# Editing a nanobody against an LptE family protein

The target was an LptE family protein from Bacteroidota, and its sequence may represent a single domain. The site comprised a face of beta strands, neighbouring loops carrying acidic residues and methionines, and a small helical patch.

Target sequence: MRCLIQQSLWVLLAACVAASWGCGVYTPYGAQTAGAKTFSVDYFTPIAPLAGPEVGQKFTEALKDLIQRQSTLRWVTEGGDIQYSGRIVGYEVSTSAVSGGQEVASQNRLTMQVQVQYGHMMEPDLAFERTFSRFADFPATSDLFDVEQELVDEINEQLTQEVFNASLGNW

Starting nanobody (VHH): EVQLVESGGGQVETGGSLRLSCQASGSTSSIKFMAWFRQRPGKEREFVATINIPNGRTTYGSSVKGRFTISRDNAKSTVYLQMNSLKPEDTAVYYCYAFLPLGLSWGQGTQVTVSS

This is the structural model for those sequences.
């Protein structure tokens, strides 16, 4: 009697574990894709005066790489079920801090702004056009040329995560 | 900017066919894809079919796959939806949609009514 009850408890526990594994078939990261299987990312053209073509290329590749790493979507060169496009609309250096009574800059700030167009071929209400802005600070004693790639990489990590959250993130 | 005008809607009996047209005007060379959506009475807008304009690849909603065919005529900047084997549940306002790199465009909608 008690051995049968004990075995029944283990069978029920095992069934609960198996049901949990079956419930794990849903893809919480893939739920935000809304039936899409592929994505494409157009080149983000820099129109900001100081942004060279390499700034657009780095952002474009960073966004592609993030989506590939953090979703089930397969990259295609064009015509994805989900499509990203846009432009680099801001790329400016400004003073972010000063020191001393002489108003000498102690920190400078590179700010990057990206206008993003997101489209979903099967869910039009998910589409948006929105501008994202992030920055990185650097010592005023540094030339931008010497640190620019590192700053752009830092900014792109933030920008692409925001774009991902707005388009494919869990809301 | 792109403007979309749908046509071809109307009333048809169950089992009948209709062909919808969506003509685009404006900056049509930049269109990435065009799609048909529909809104049935009291329902949310739902996906019907889409076509990638440069390469012609198509995708269909599950409720219309095998019955509806989307096609394009790039020379006329026009997309078609051939609807066959129509059912009363296909009764809806059908909307054309265009996606561009820096723009979204919707048509005004055209009514399709399928009588039983």
């Amino acid at each position: 009697m008690r051995c049968l009850i004990q075995q029944s408890l283990w069978v029920l526990l095992a069934a609960c574990v198996a049901a949990s594994w079956g419930c794990g078939v849903y893809t919480p990261y893939g739920a935000q894709t809304a039936g899409a299987k592929t994505f494409s990312v157009d080149y983000f053209t820099p129109i900001a005066p100081l942004a060279g073509p390499e700034v657009g290329q780095k952002f474009t590749e960073a966004l592609k790489d993030l989506i590939q790493r953090q979703s089930t979507l397969r990259w295609v060169t064009e015509g994805g079920d989900i499509q990203y496009s846009g432009r680099i609309v801001g790329y400016e250096v400004s003073t972010s801090a000063v020191s001393g009574g002489q108003e000498v800059a102690s920190q400078n700030r590179l700010t990057m702004q990206v206008q993003v167009q997101y489209g979903h071929m099967m869910e039009p209400d998910l589409a948006f056009e929105r501008t994202f802005s992030r920055f990185a600070d650097f010592p005023a004693t540094s030339d931008l040329f010497d640190v620019e790639q590192e700053l752009v990489d830092e900014i792109n990590e933030q920008l692409t995560q925001e774009v991902f959250n707005a388009s494919l993130g869990n809301w | 900017e792109v403007q979309l005008v749908e046509s071809g809607g109307g009333q048809v009996e169950t089992g009948g066919s209709l062909r919808l047209s969506c003509q685009a005007s404006g900056s049509t060379s930049s269109i990435k894809f065009m799609a048909w959506f529909r809104q049935r009475p009291g329902k949310e807008r739902e996906f019907v079919a889409t076509i990638n304009i440069p390469n012609g690849r198509t995708t269909y909603g599950s409720s219309v796959k095998g019955r509806f065919t989307i096609s394009r005529d790039n020379a006329k900047s026009t997309v078609y939806l051939q609807m066959n084997s129509l059912k009363p549940e296909d009764t809806a306002v059908y909307y054309c949609y265009a996606f561009l790199p820096l723009g979204l465009s919707w048509g005004q909608g055209t009514q399709v009514t399928v009588s039983s």

All structures were predicted, and every effect on binding was judged from a model's assessment of the interface rather than measured. Each mutant was compared with the parent, meaning the best design up to that point. Residues are numbered sequentially along each chain, not by an antibody scheme.

## The aromatic core and its rim

The Phe33Met mutant ranked worse than the starting design. In the parent, Phe33 of CDR1 rested against target Gln83 and Met121, whereas the mutant could not be placed reliably on the target. The rigid ring may have helped seat this particular design, but there were no dependable new contacts to test that inference.

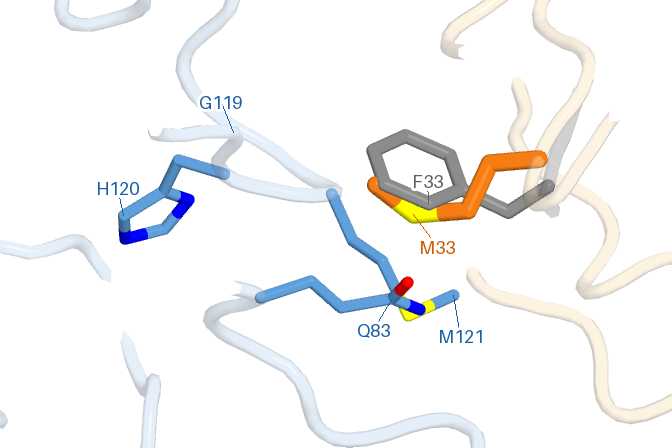
Phe33Met is shown beside target Gln83, Gly119, His120 and Met121, with the old side chain in gray, the new one in orange and target residues in blue. Each close-up shows one of several predicted models, with close polar atoms joined by dashes; a bond that most other predictions lack is treated as absent in the text.

Combining Tyr97Glu and Phe99His in CDR3 also gave a worse ranking. Binder Tyr97 had lain against target Pro124, and binder Phe99 had covered the target strand from Gln117 to Gly119. The mutant's binding position was uncertain. More polar side chains probably suited these packing surfaces less well, although the effects of the two edits could not be separated.

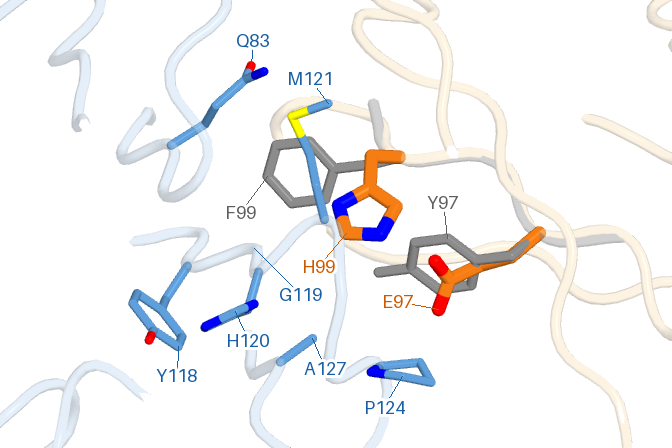
Tyr97Glu and Phe99His are overlaid on the parent's pose near target Tyr118, Gly119, Pro124 and Ala127.

Pro54Ala, in CDR2, left the ranking about the same. Both proline and alanine only grazed target Glu78, consistent with a peripheral position. Nearby, binder Asn52 gained packing against target Gly79 and a hydrogen bond to its backbone, without evident benefit. The edit was not kept.

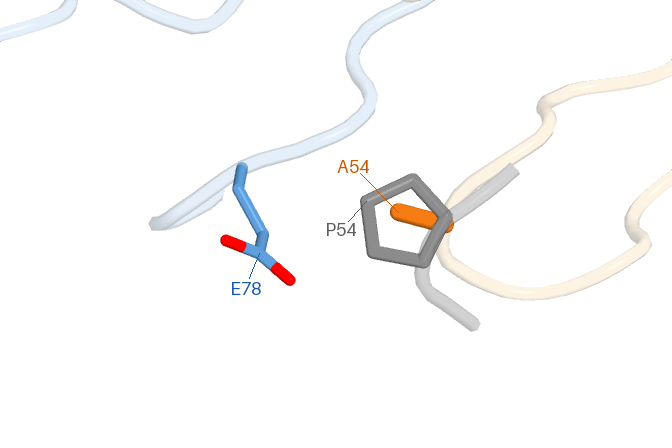
Pro54Ala is shown next to target Glu78.

With Leu100Glu and Gly103Leu, both in CDR3, the nanobody ranked far worse. In the parent, Leu100 had only brushed target Ser85 and Gln117, and Gly103 had similarly slight contact with target Gln117 and Glu129. No reliable arrangement emerged for the mutant, and such light contacts did not explain so large a drop. The added charge or the replacement of a flexible glycine may have disturbed the loop.

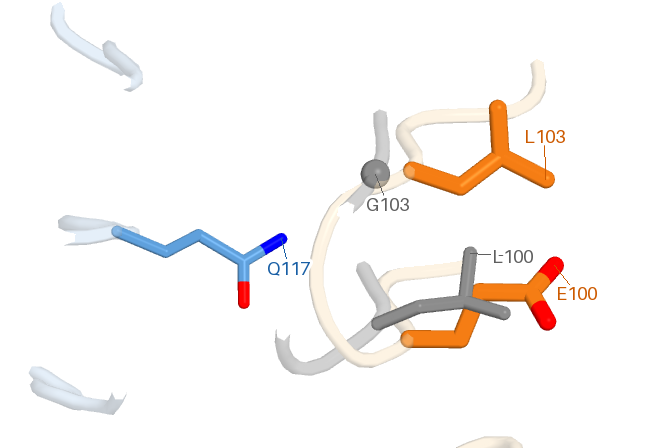
Leu100Glu and Gly103Leu are shown with target Gln117.

## Polar contacts along the target's loops and strands

The mutant carrying Lys32Asn and Tyr97Ala ranked far worse than the parent. Lys32 of CDR1 had formed a salt bridge with target Asp42, while binder Tyr97 had met target Pro124. Asparagine lacks the positive charge and alanine lacks the ring, and the modelled complex became unreliable. Either loss, or both, could have been responsible.

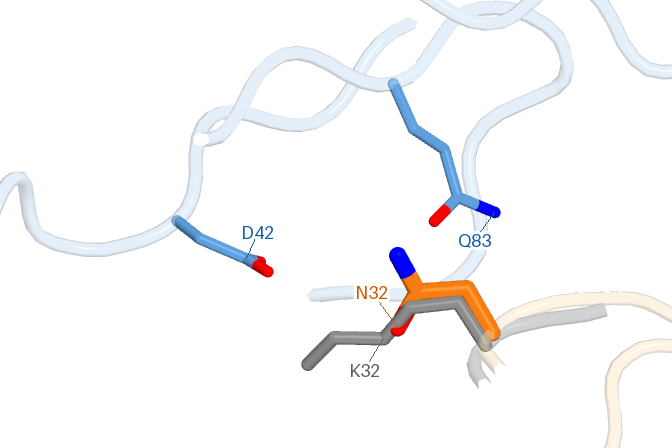
Lys32Asn is overlaid on the parent's pose beside target Asp42 and Gln83.

Arg57Lys in CDR2 made no appreciable difference to the ranking. Lysine preserved the salt bridge with target Asp81 but lost arginine's hydrogen bond to the backbone of target Gly79. Elsewhere, the backbone of binder Leu100 gained a hydrogen bond to target Gln117. Either basic side chain appeared acceptable, and the starting design remained the parent.

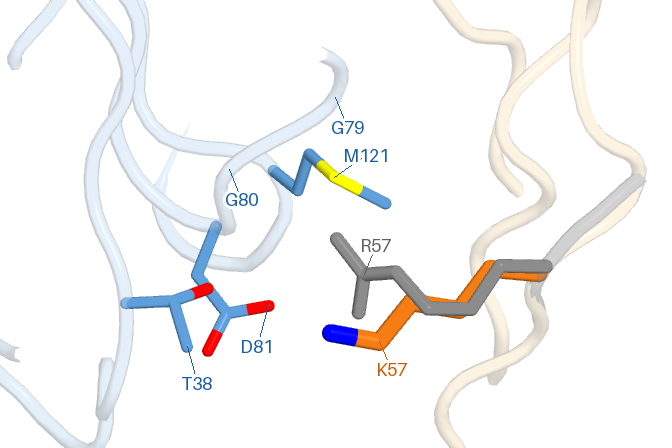
Arg57Lys is shown among target Gly79, Gly80, Asp81 and Met121.

The CDR3 edit Pro101Arg ranked far better, and this mutant became the parent. Proline had contacted target Ser85 through a backbone hydrogen bond. Arginine kept that bond and added hydrogen bonds to target Thr45 and the backbone of target Tyr43. Unlike proline, arginine has a long side chain tipped with hydrogen-bond donors, and its reach to this target loop plausibly accounted for the gain. Hydrogen bonds also appeared between binder Asn52 and the backbone of target Gly79, and between the backbone of binder Gly103 and target Gln117.

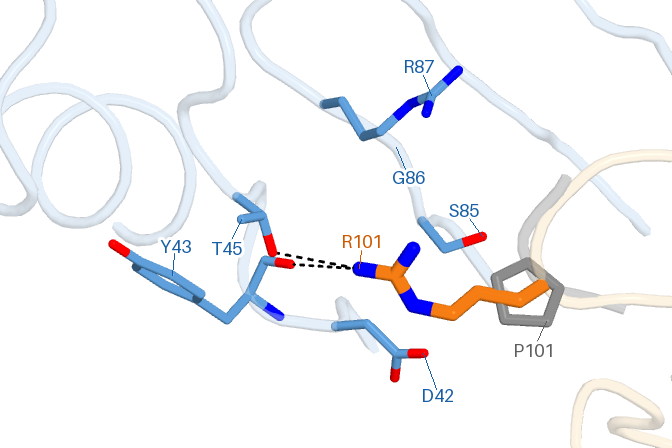
Pro101Arg is shown with target Asp42, Tyr43, Thr45, Ser85, Gly86 and Arg87.

Asn52Lys together with Arg57Gln, both in CDR2, ranked far worse than the new parent. Lys52 retained asparagine's contacts with target Gly79 and added packing against target Met121 and a salt bridge with target Asp81. Gln57, however, made no stable contact, giving up arginine's bonds to target Gly79 and Asp81. Binder Thr59 also lost contact with target Met122, while binder Lys32 gained a hydrogen bond to target Gln83. Moving the positive charge may have shifted how CDR2 sat, but neither edit could be blamed individually.

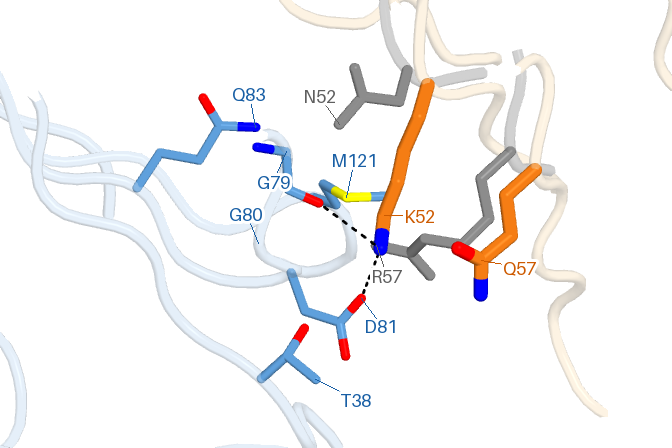
Asn52Lys and Arg57Gln are shown near target Gly79, Asp81, Gln83 and Met121.

After Leu102Asn in CDR3, the ranking was essentially unchanged. Leucine had leaned on target Arg87, whereas asparagine only skimmed target Gln117 and Glu129. Binder Asn52 also lost its hydrogen bond to the backbone of target Gly79. These contacts therefore seemed dispensable, but the edit offered no advantage and was set aside.

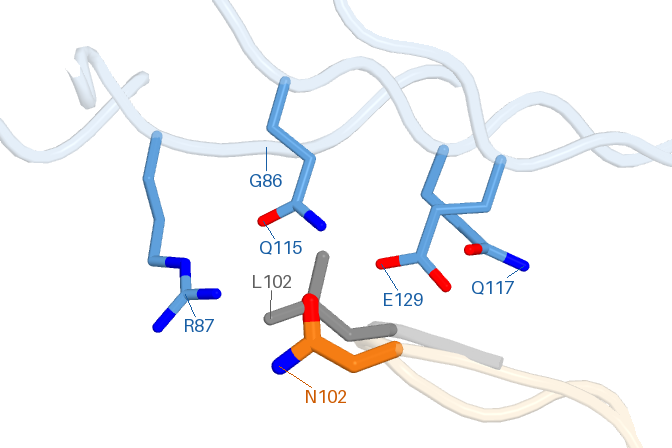
Leu102Asn is shown with target Gly86, Arg87, Gln117 and Glu129.

## The surface around target Asp81 and Met121

Arg57Lys, now made in the parent containing Arg101, again ranked about level and was not retained. As before, the salt bridge with target Asp81 survived and the hydrogen bond to the backbone of target Gly79 did not. Lysine also settled against target Met121, and binder Asn55 formed its own bond to the Gly79 backbone, possibly compensating.

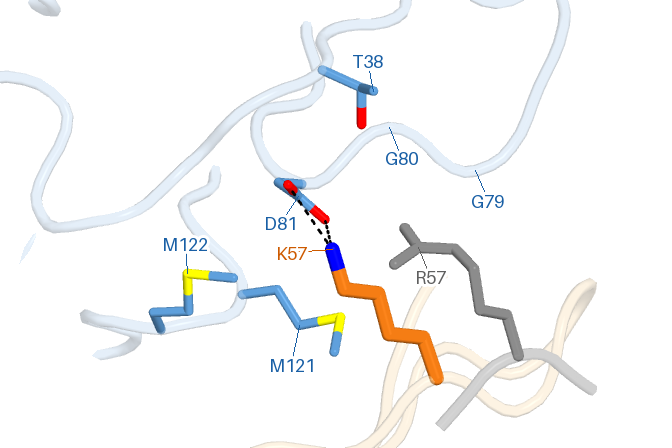
Arg57Lys is shown beside target Gly79, Asp81, Met121 and Met122.

Phe33Met, repeated in this parent, ranked better and was carried forward. Here phenylalanine had contacted target His120 and Met121, while methionine fitted against target Gln83, Gly119 and Met121. Binder Thr50 and Thr59 both gained hydrogen bonds to the backbone of target Met121, and Thr59 also packed against that residue. Binder Arg57 lost its bond to target Gly79.

The same edit had ranked worse in the starting design, which differed from this parent only at position 101. Its value thus depended on Pro101Arg. One interpretation is that Arg101 steadied or adjusted the complex so that a flexible methionine could let CDR2 approach target Met121 more closely.

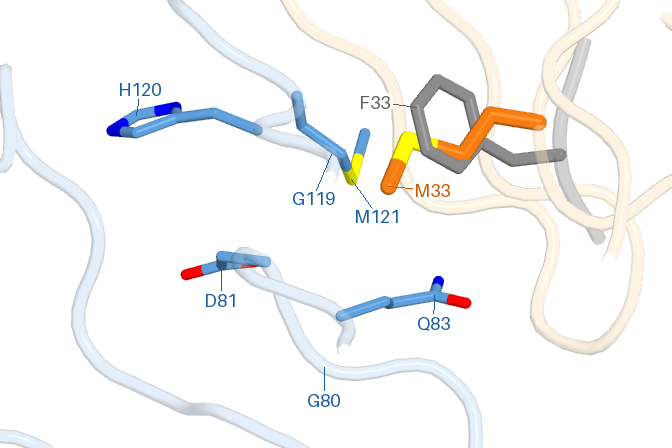
Phe33Met is shown among target Gln83, Gly119, His120 and Met121.

The Arg57Ser mutant ranked on a par with its parent. Arginine had formed the salt bridge with target Asp81 and lain along target Met121, whereas the short serine scarcely reached Met121. The salt bridge apparently contributed little in this background, perhaps because other CDR2 residues held the loop in place. The parent kept Arg57.

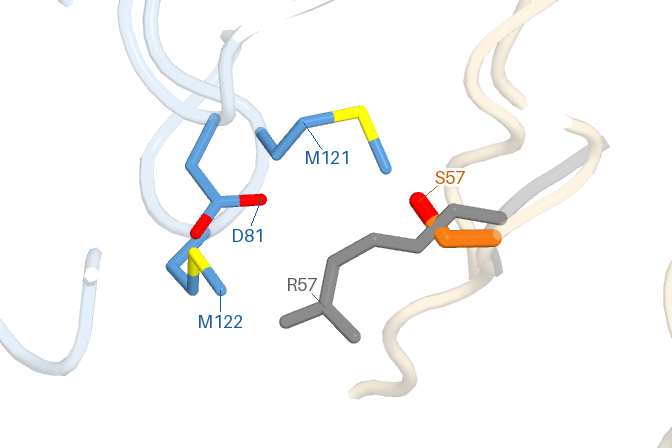
Arg57Ser is shown with target Asp81, Met121 and Met122.

## The helical patch and the CDR2 flank

Pairing Tyr97Trp with Gly103Lys in CDR3 neither raised nor lowered the ranking appreciably. Tyrosine's hydrogen bond to the backbone of target Pro124 gave way to tryptophan packing against target Pro124 and Ala127. Lys103 lost glycine's backbone bond to target Gln117 and made only glancing contact with that residue and target Glu129.

The surrounding contacts also shifted. A backbone bond to target Gln117 passed from binder Leu100 to Leu102, and binder Leu104 met target Ala127 and Phe128 as binder Phe99 left Ala127. These exchanges may have balanced out, and neither edit was kept.

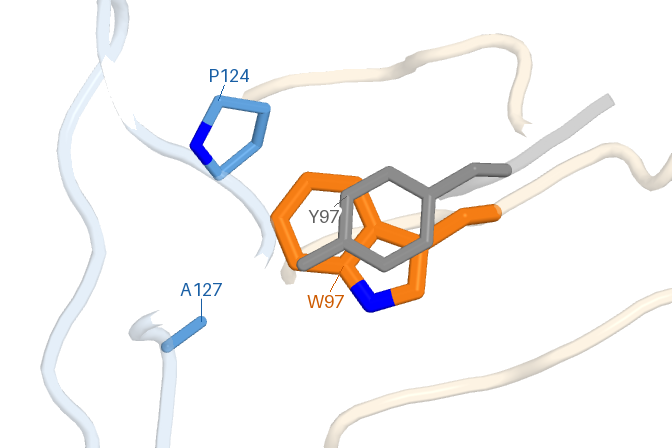
Tyr97Trp is shown against target Pro124 and Ala127.

Asn52Ser in CDR2 produced a ranking similar to the parent's and was not adopted. Serine stayed against target Met121 but lacked asparagine's hydrogen bond to the backbone of target Gly79. Binder Thr50 gained contact with target Pro124, and binder Met33 lost contact with target Gln83. The Gly79 bond had also come and gone in earlier mutants of unchanged rank, suggesting a minor role.

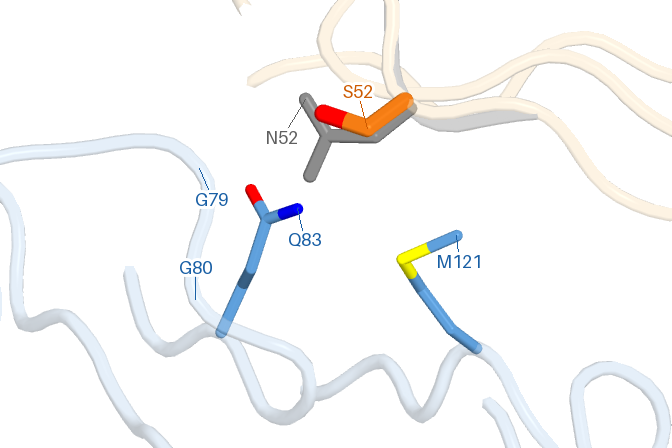
Asn52Ser is shown near target Gly79, Gly80, Gln83 and Met121.

The CDR2 combination of Arg57Lys and Thr59Trp ranked better and replaced the parent. Lys57 reproduced arginine's salt bridge with target Asp81 and its packing against target Met121. Thr59 had touched target Met121 and Met122 and bonded to the Met121 backbone, whereas Trp59 contacted only Met122. A broad indole ring can pack favorably against methionine, which might have outweighed the lost bond. Arg57Lys alone had been neutral in earlier parents, but Thr59Trp was never tested alone, so the gain could be assigned only to the pair.

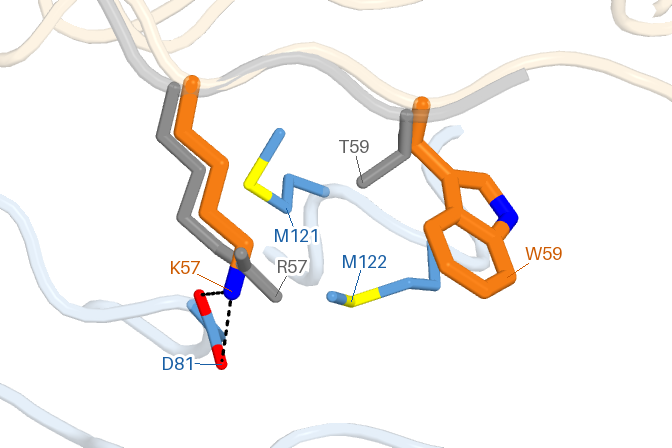
Arg57Lys and Thr59Trp are shown with target Asp81, Met121 and Met122.

## The interface as a whole

The best design carried Phe33Met, Arg57Lys, Thr59Trp and Pro101Arg. It ranked far better than the starting nanobody, and its interface was predicted with confidence.

Final nanobody: EVQLVESGGGQVETGGSLRLSCQASGSTSSIKMMAWFRQRPGKEREFVATINIPNGKTWYGSSVKGRFTISRDNAKSTVYLQMNSLKPEDTAVYYCYAFLRLGLSWGQGTQVTVSS

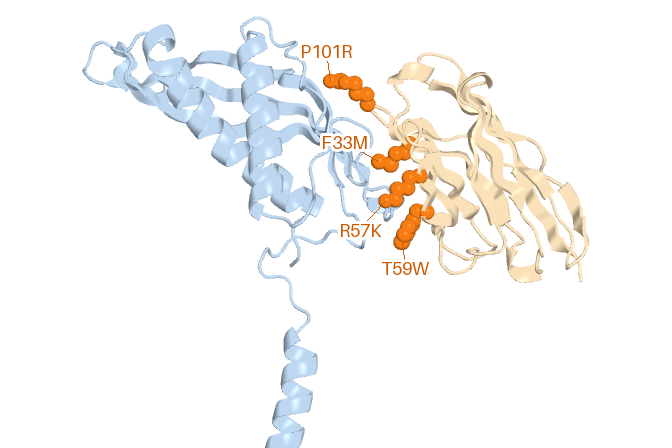
The whole final complex is shown with the target in pale blue, the binder in pale orange and the side chains that differ from the start as orange spheres.

The predictions most clearly favored a long hydrogen-bond donor at binder position 101, where arginine in the final complex reached the backbones of target Tyr43 and Gly86 and kept its backbone bond to Ser85. They also favored hydrophobic packing around target Met121 and Met122. This came from methionine at binder position 33, provided Arg101 was present, and from tryptophan at 59 alongside Lys57. Binder Thr50 bonded to the Met121 backbone, and framework Phe37 and Phe47 covered target Pro124.

The favored designs retained a positive Lys32 opposite target Asp42, an aromatic residue at 97 beside target Pro124, and Phe99 across the target strand, although the evidence for these came from paired edits. Binder positions 52, 54, 57 and 102 each tolerated the single substitutions tried. The predictions argued against making 97 and 99 more polar together, removing both the charge at 32 and the ring at 97, combining Glu100 with Leu103, or moving the positive charge in CDR2 from position 57 to 52.